# A nanobody on the helical face of a YoaB-like protein

The surface this nanobody covers on its target, a bacterial YoaB-like protein, is mostly helical, with alanines and leucines lying among polar side chains and acidic residues in the flanking loops. All structures here are computed, and every effect on binding is an estimate that no experiment has checked.

Target sequence: MPDFFLFDKGPRPVAPFSHAVESDGWVILTGQMPTDPAAPDAPLPEGITAQTEQVLANLALILGELGLGLDHIVQCRAYLTEFERDYEAFNQAYLAHFEPARLPARTTVGVTALAVGALVEIDCVARRPDL

Starting nanobody: QVQLVETGGGLVQPGGSLRLSCTASGYTGYLLTWNWVRQAPGKGLEWLSGIFGVSGRTYYVDSVKGRFTISRDNAKNTLYLQMNSLQPDDTAVYFCARGPGPRTEGKFQYWGQGTQVTVSS

Numbering runs sequentially along each chain, without an antibody scheme. Each round edits the best nanobody so far, called the reference.

## The CDR1 and CDR2 side

Round 1 puts glutamine in place of Phe52: probable impairment of modeled binding. The phenylalanine lies against target Glu53, whereas the variant finds no reliable pose, suggesting that a flexible amide cannot stand in for the ring.

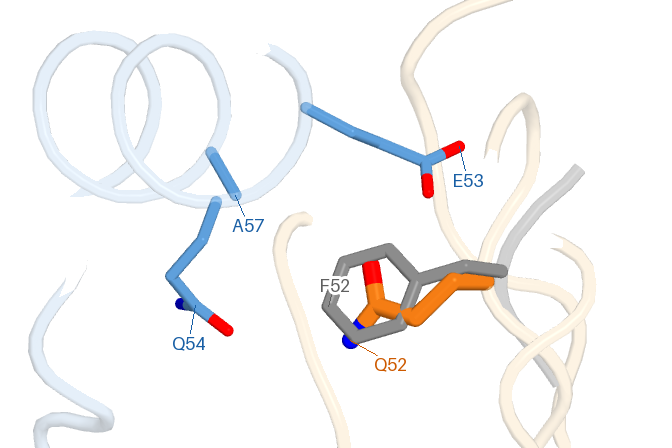
Gln52 (orange) overlaid on the reference's Phe52 (gray), with target Glu53, Gln54 and Ala57 (blue). Here and below, any dashes link polar atoms that lie close in one sampled model; some don't hold up in repeat predictions, and the text doesn't count them.

In round 2, with asparagine in place of Tyr27 and serines in place of Gly53 and Arg57, predicted binding is essentially unaltered. Hydrogen bonds from these positions to target Glu99, Glu53, Ala50 and Gln54 disappear. New contacts may compensate, including a hydrogen bond from binder Tyr30 to target Glu99. The reference stays.

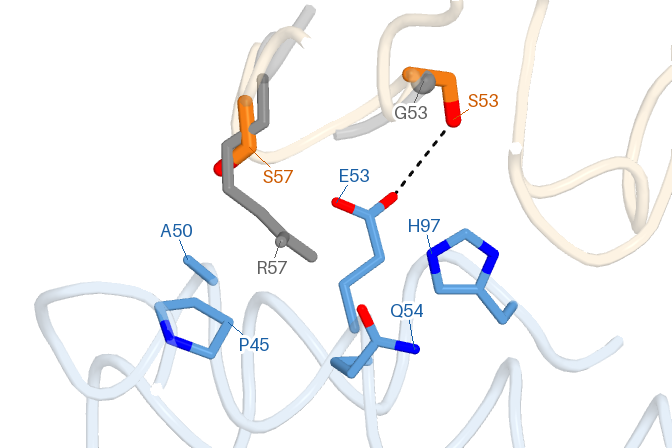
Serines in place of Arg57 and Gly53, near target Ala50, Glu53 and His97.

With phenylalanine in place of Arg57 and tryptophan in place of Arg103, expected affinity in round 3 stands below the reference's. Arg57 hydrogen-bonds to target Ala50 and Gln54, and Arg103 forms a salt bridge with target Asp36. The variant docks uncertainly, and either loss could be responsible.

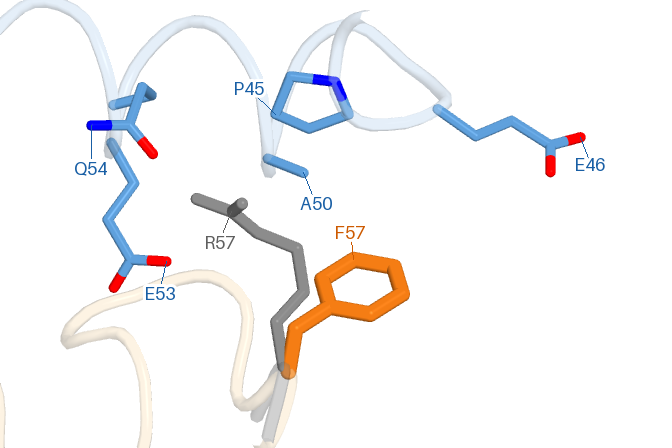
Phe57 overlaid on the reference's Arg57, near target Pro45, Ala50 and Gln54.

Round 4, serine in place of Gly29 and histidine in place of Val54, looks like a step backward in the prediction. Gly29 only grazes the target, while Val54 rests on target His97. A bulkier ring might crowd that spot, but no dependable pose shows it.

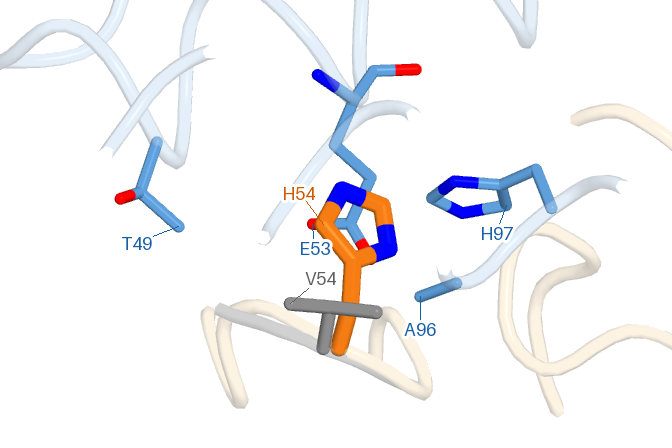
His54 overlaid on the reference's Val54, near target Thr49, Glu53 and His97.

Round 5 brings asparagine in place of Tyr30 and alanine in place of Leu32: a predicted impairment. In the reference, Tyr30 meets target Asp71, and Leu32 covers target Leu56, Ala57 and His97. Smaller side chains presumably surrender packing, although their placement is unresolved.

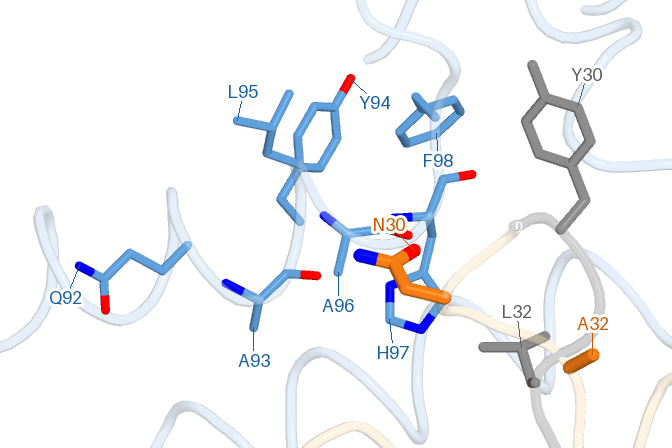
Asn30 and Ala32 overlaid on the reference's Tyr30 and Leu32, near target Ala96, His97 and Phe98.

## Along the central helix

Round 6 places alanine, tyrosine and tyrosine in place of Leu31, Arg57 and Lys107, respectively, and predicted binding is enhanced. Leu31 has no consistent partner, but Ala31 nestles against target Ala96, its backbone hydrogen-bonding to that residue and neighboring His97. Tyr57 keeps the packing on target Pro45 and Ala50 without arginine's hydrogen bonds. Tyr107 trades a salt bridge with target Glu65 for a hydrogen bond and lies across target Leu61 and Gly64.

Binder Tyr27 and Leu32 lose some contacts, which the closer fit elsewhere may outweigh. No single edit can take the credit, and all three enter the new reference.

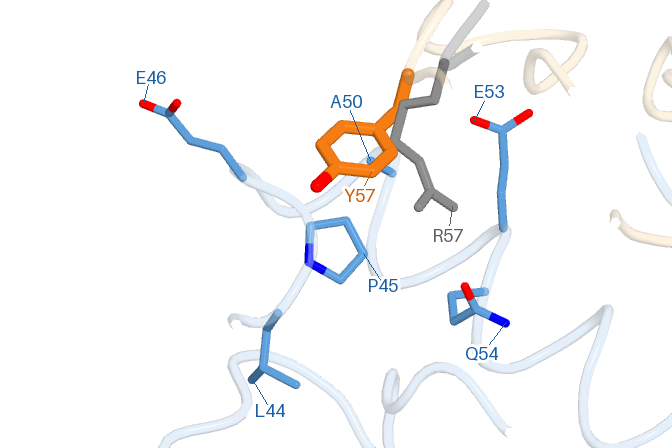
Tyrosine in place of Arg57, near target Pro45, Ala50 and Gln54.

With asparagine in place of Phe52, computed affinity in round 7 falls far below the reference's. The ring now spans target Glu53 and Gln54, and a short amide, with much less nonpolar surface, yields no convincing complex.

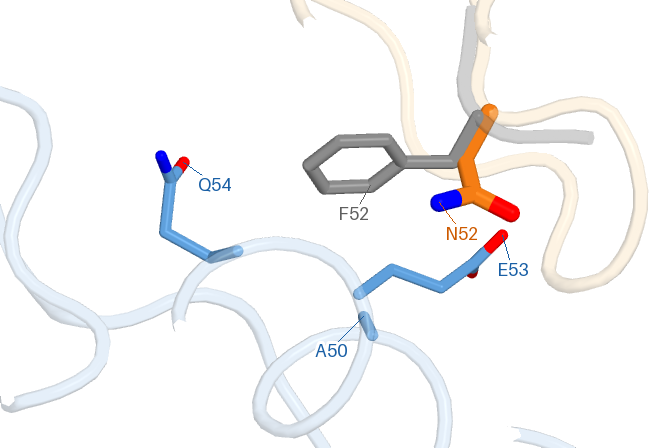
Asn52 overlaid on the reference's Phe52, near target Ala50, Glu53 and Gln54.

Round 8, tyrosine in place of Phe52, honestly looks like a long step backward in the model. Merely adding a hydroxyl leaves the pose uncertain. Perhaps the fit against target Glu53 and Gln54 allows neither extra length nor polarity.

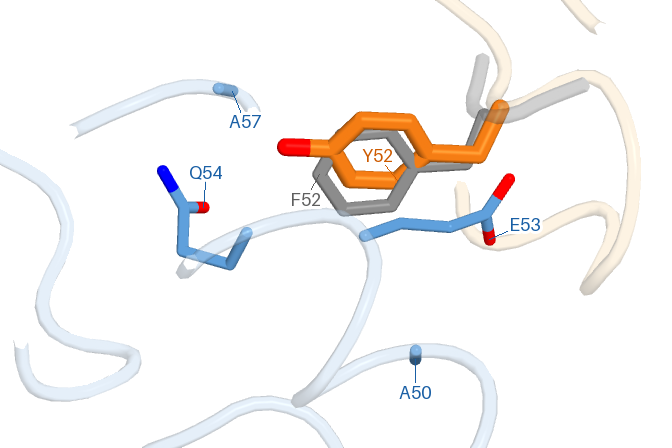
Tyrosine in place of Phe52, near target Glu53, Gln54 and Ala57.

Round 9 tries methionine in place of Val54: severe predicted impairment. Valine sits against target Thr49 and Glu53, with its backbone hydrogen-bonded to the latter. Methionine gives no trustworthy pose, so the site seems to prefer something compact, consistent with the earlier histidine.

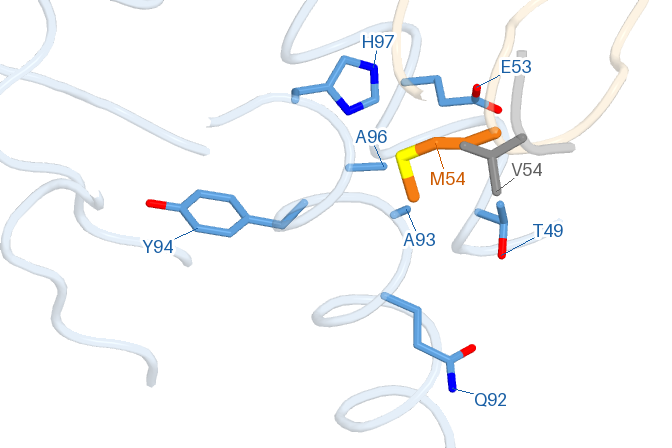
Met54 overlaid on the reference's Val54, near target Thr49, Glu53 and His97.

## CDR3 and the adjoining CDR2 contacts

Following asparagine in place of Pro100 and tryptophan in place of Tyr107 in round 10, modeled binding is sharply reduced. Pro100 touches target Ala60, and tryptophan lacks the hydroxyl that Tyr107 can offer target Glu65. With the complex unresolved, the effects cannot be separated.

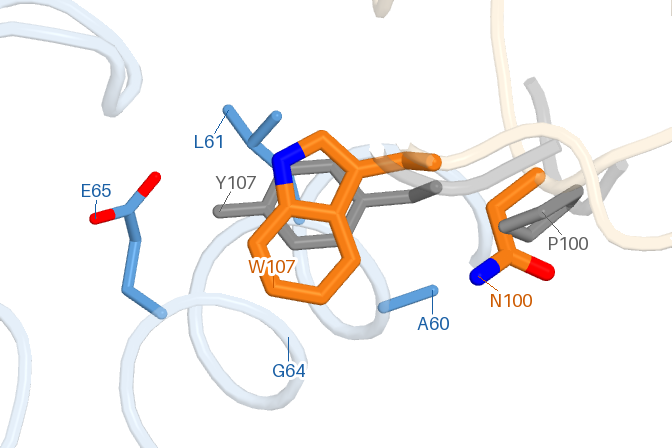
Asn100 and Trp107 overlaid on the reference's Pro100 and Tyr107, near target Ala60, Leu61 and Glu65.

Round 11 combines leucine in place of Phe52, isoleucine in place of Pro100 and asparagine in place of Arg103, and expected affinity stands far below the reference's. The ring on target Glu53, the proline on target Ala60 and the charge facing target Asp36 all go together. No clear pose emerges.

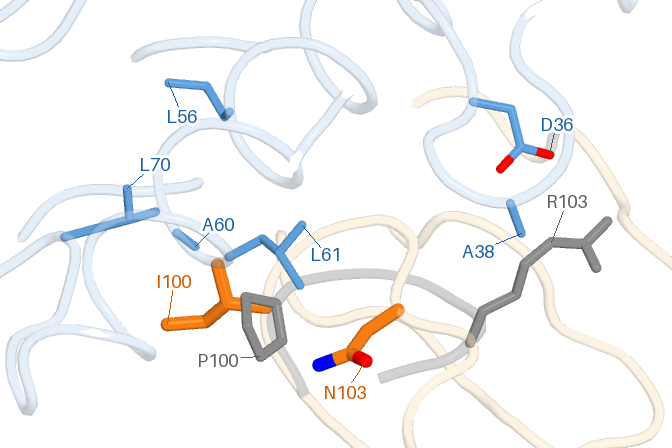
Ile100 and Asn103 overlaid on the reference's Pro100 and Arg103, near target Asp36, Ala38 and Ala60.

Lysine in place of Arg103, in round 12, looks like a setback for predicted binding. The salt bridge to target Asp36 survives, but contact with target Ala38 does not. Charge alone appears insufficient, and arginine's broad, flat end probably adds useful packing.

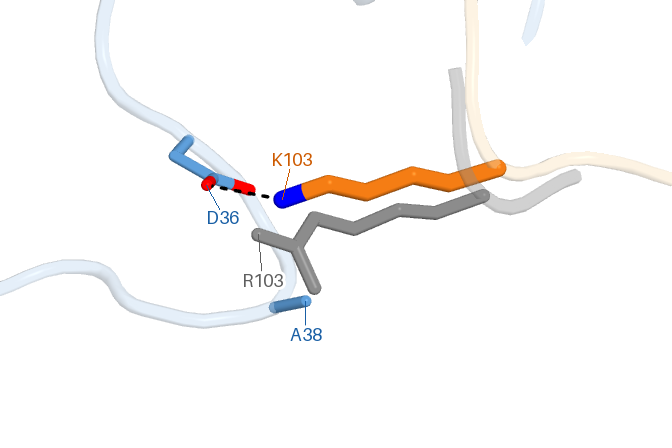
Lysine in place of Arg103, near target Asp36 and Ala38.

Round 13 pairs tyrosine in place of Phe52 with aspartate in place of Gly53: a large predicted impairment. Gly53's backbone hydrogen-bonds to target Glu53, which might repel an aspartate. However, the docking is doubtful, and tyrosine alone already does comparable damage.

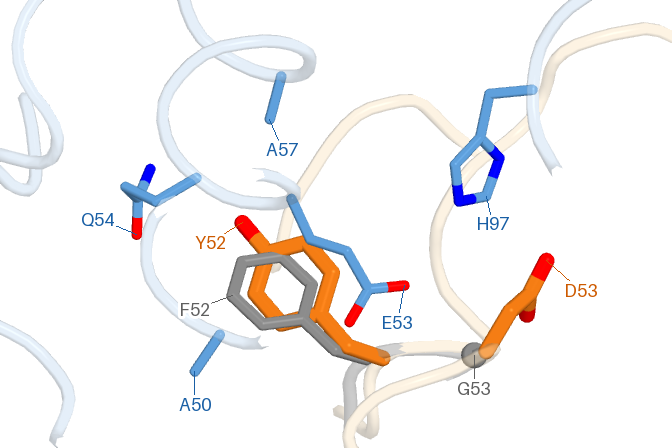
Tyrosine and aspartate in place of Phe52 and Gly53, near target Glu53, Gln54 and His97.

In round 14, with isoleucine in place of Gly101 and glutamate in place of Gly106, computed binding is enhanced. Neither glycine offers much contact. Ile101 now covers target Ala60 and Leu61, a natural hydrophobic match, while binder Pro100 leaves that alanine. Glu106 forms a salt bridge with target Lys9, though it also approaches the like charge of target Glu65. Either edit may drive the gain, and both join the reference.

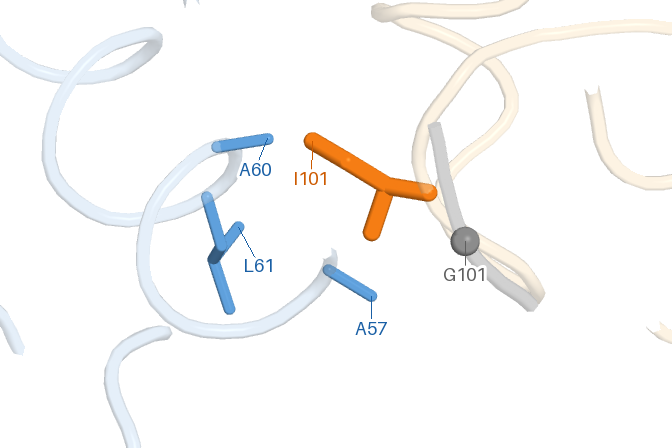
Isoleucine in place of Gly101, near target Ala57, Ala60 and Leu61.

Round 15 has threonine in place of Tyr57, leucine in place of Tyr59 and lysine in place of Arg103, and predicted affinity lies far below the reference's. Tyr57 covers target Pro45 and Ala50, while Tyr59 leans on target Asp36 and hydrogen-bonds to target Gln54. Losing the rings plausibly compounds the lysine's cost, though the variant cannot be placed reliably.

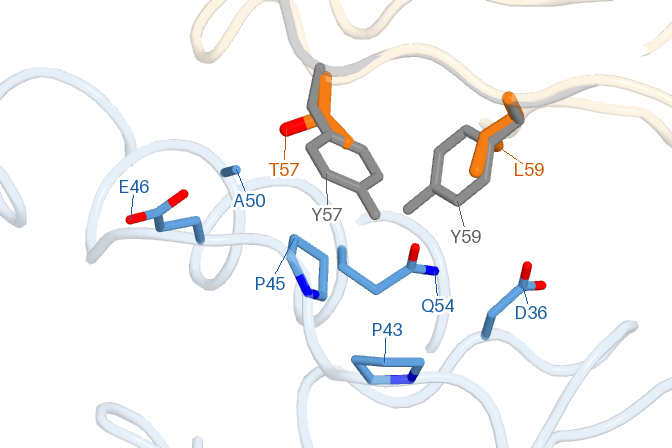
Thr57 and Leu59 overlaid on the reference's tyrosines, near target Asp36, Pro45 and Gln54.

Round 16, tyrosine in place of Arg103, looks like a step backward in the model. Tyrosine hydrogen-bonds to target Asp36 and Gln54 and lies along target Asp36, Pro37 and Ala38. Those contacts apparently fail to repay the lost salt bridge.

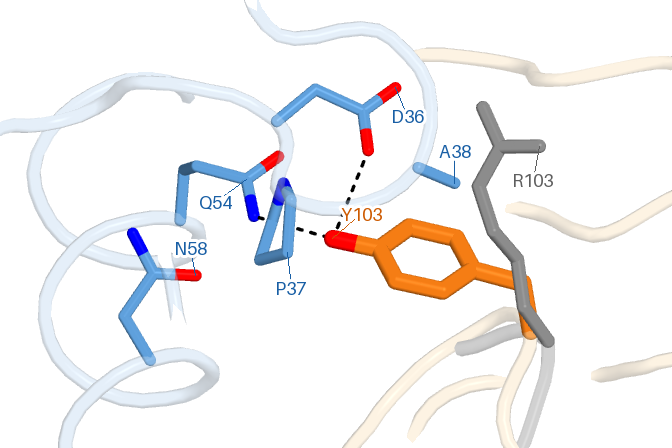
Tyrosine in place of Arg103, near target Asp36, Pro37, Ala38 and Gln54.

Round 17 puts proline in place of Gly53: probable improvement in modeled binding. Proline has no backbone NH, loses the hydrogen bond to target Glu53 and only brushes that residue, while binder Phe52 gains contact with target Ala57. The contacts hardly explain the result, though proline may stiffen the loop in a favorable shape. The edit is kept.

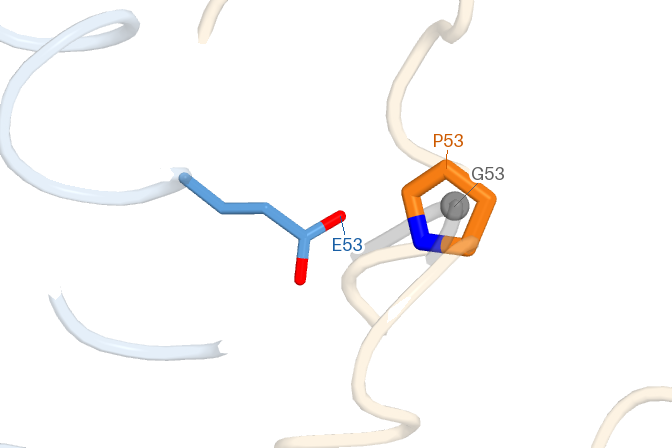
Proline in place of Gly53, beside target Glu53.

## The whole interface

The best design overall carries Ala31, Pro53, Tyr57, Ile101, Glu106 and Tyr107. Its interface is modeled with confidence, and it is predicted to bind far better than the start.

Final nanobody: QVQLVETGGGLVQPGGSLRLSCTASGYTGYALTWNWVRQAPGKGLEWLSGIFPVSGYTYYVDSVKGRFTISRDNAKNTLYLQMNSLQPDDTAVYFCARGPIPRTEEYFQYWGQGTQVTVSS

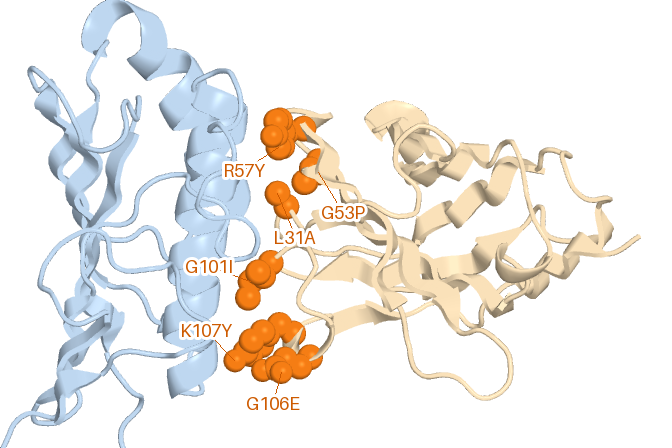
The final complex, target pale blue and binder pale orange, with side chains that differ from the start as orange spheres.

The predictions favor a close-fitting CDR2 around target Glu53: phenylalanine at binder position 52, proline at 53 and compact valine at 54, with Ser55 supplying hydrogen bonds. At binder position 103 they favor arginine, which combines charge for target Asp36 with packing against target Ala38.

Support for the other binder positions comes from combined edits. It points to a small residue at 31 beside target Ala96, tyrosines at 57 and 59, hydrophobic Ile101 and aromatic Tyr107 around target Leu61, and an acid at 106 facing target Lys9.

The edits to avoid, on these predictions, are an amide or an added hydroxyl at binder position 52, a longer side chain at 54, and replacements at 103 that keep only the charge or only the packing.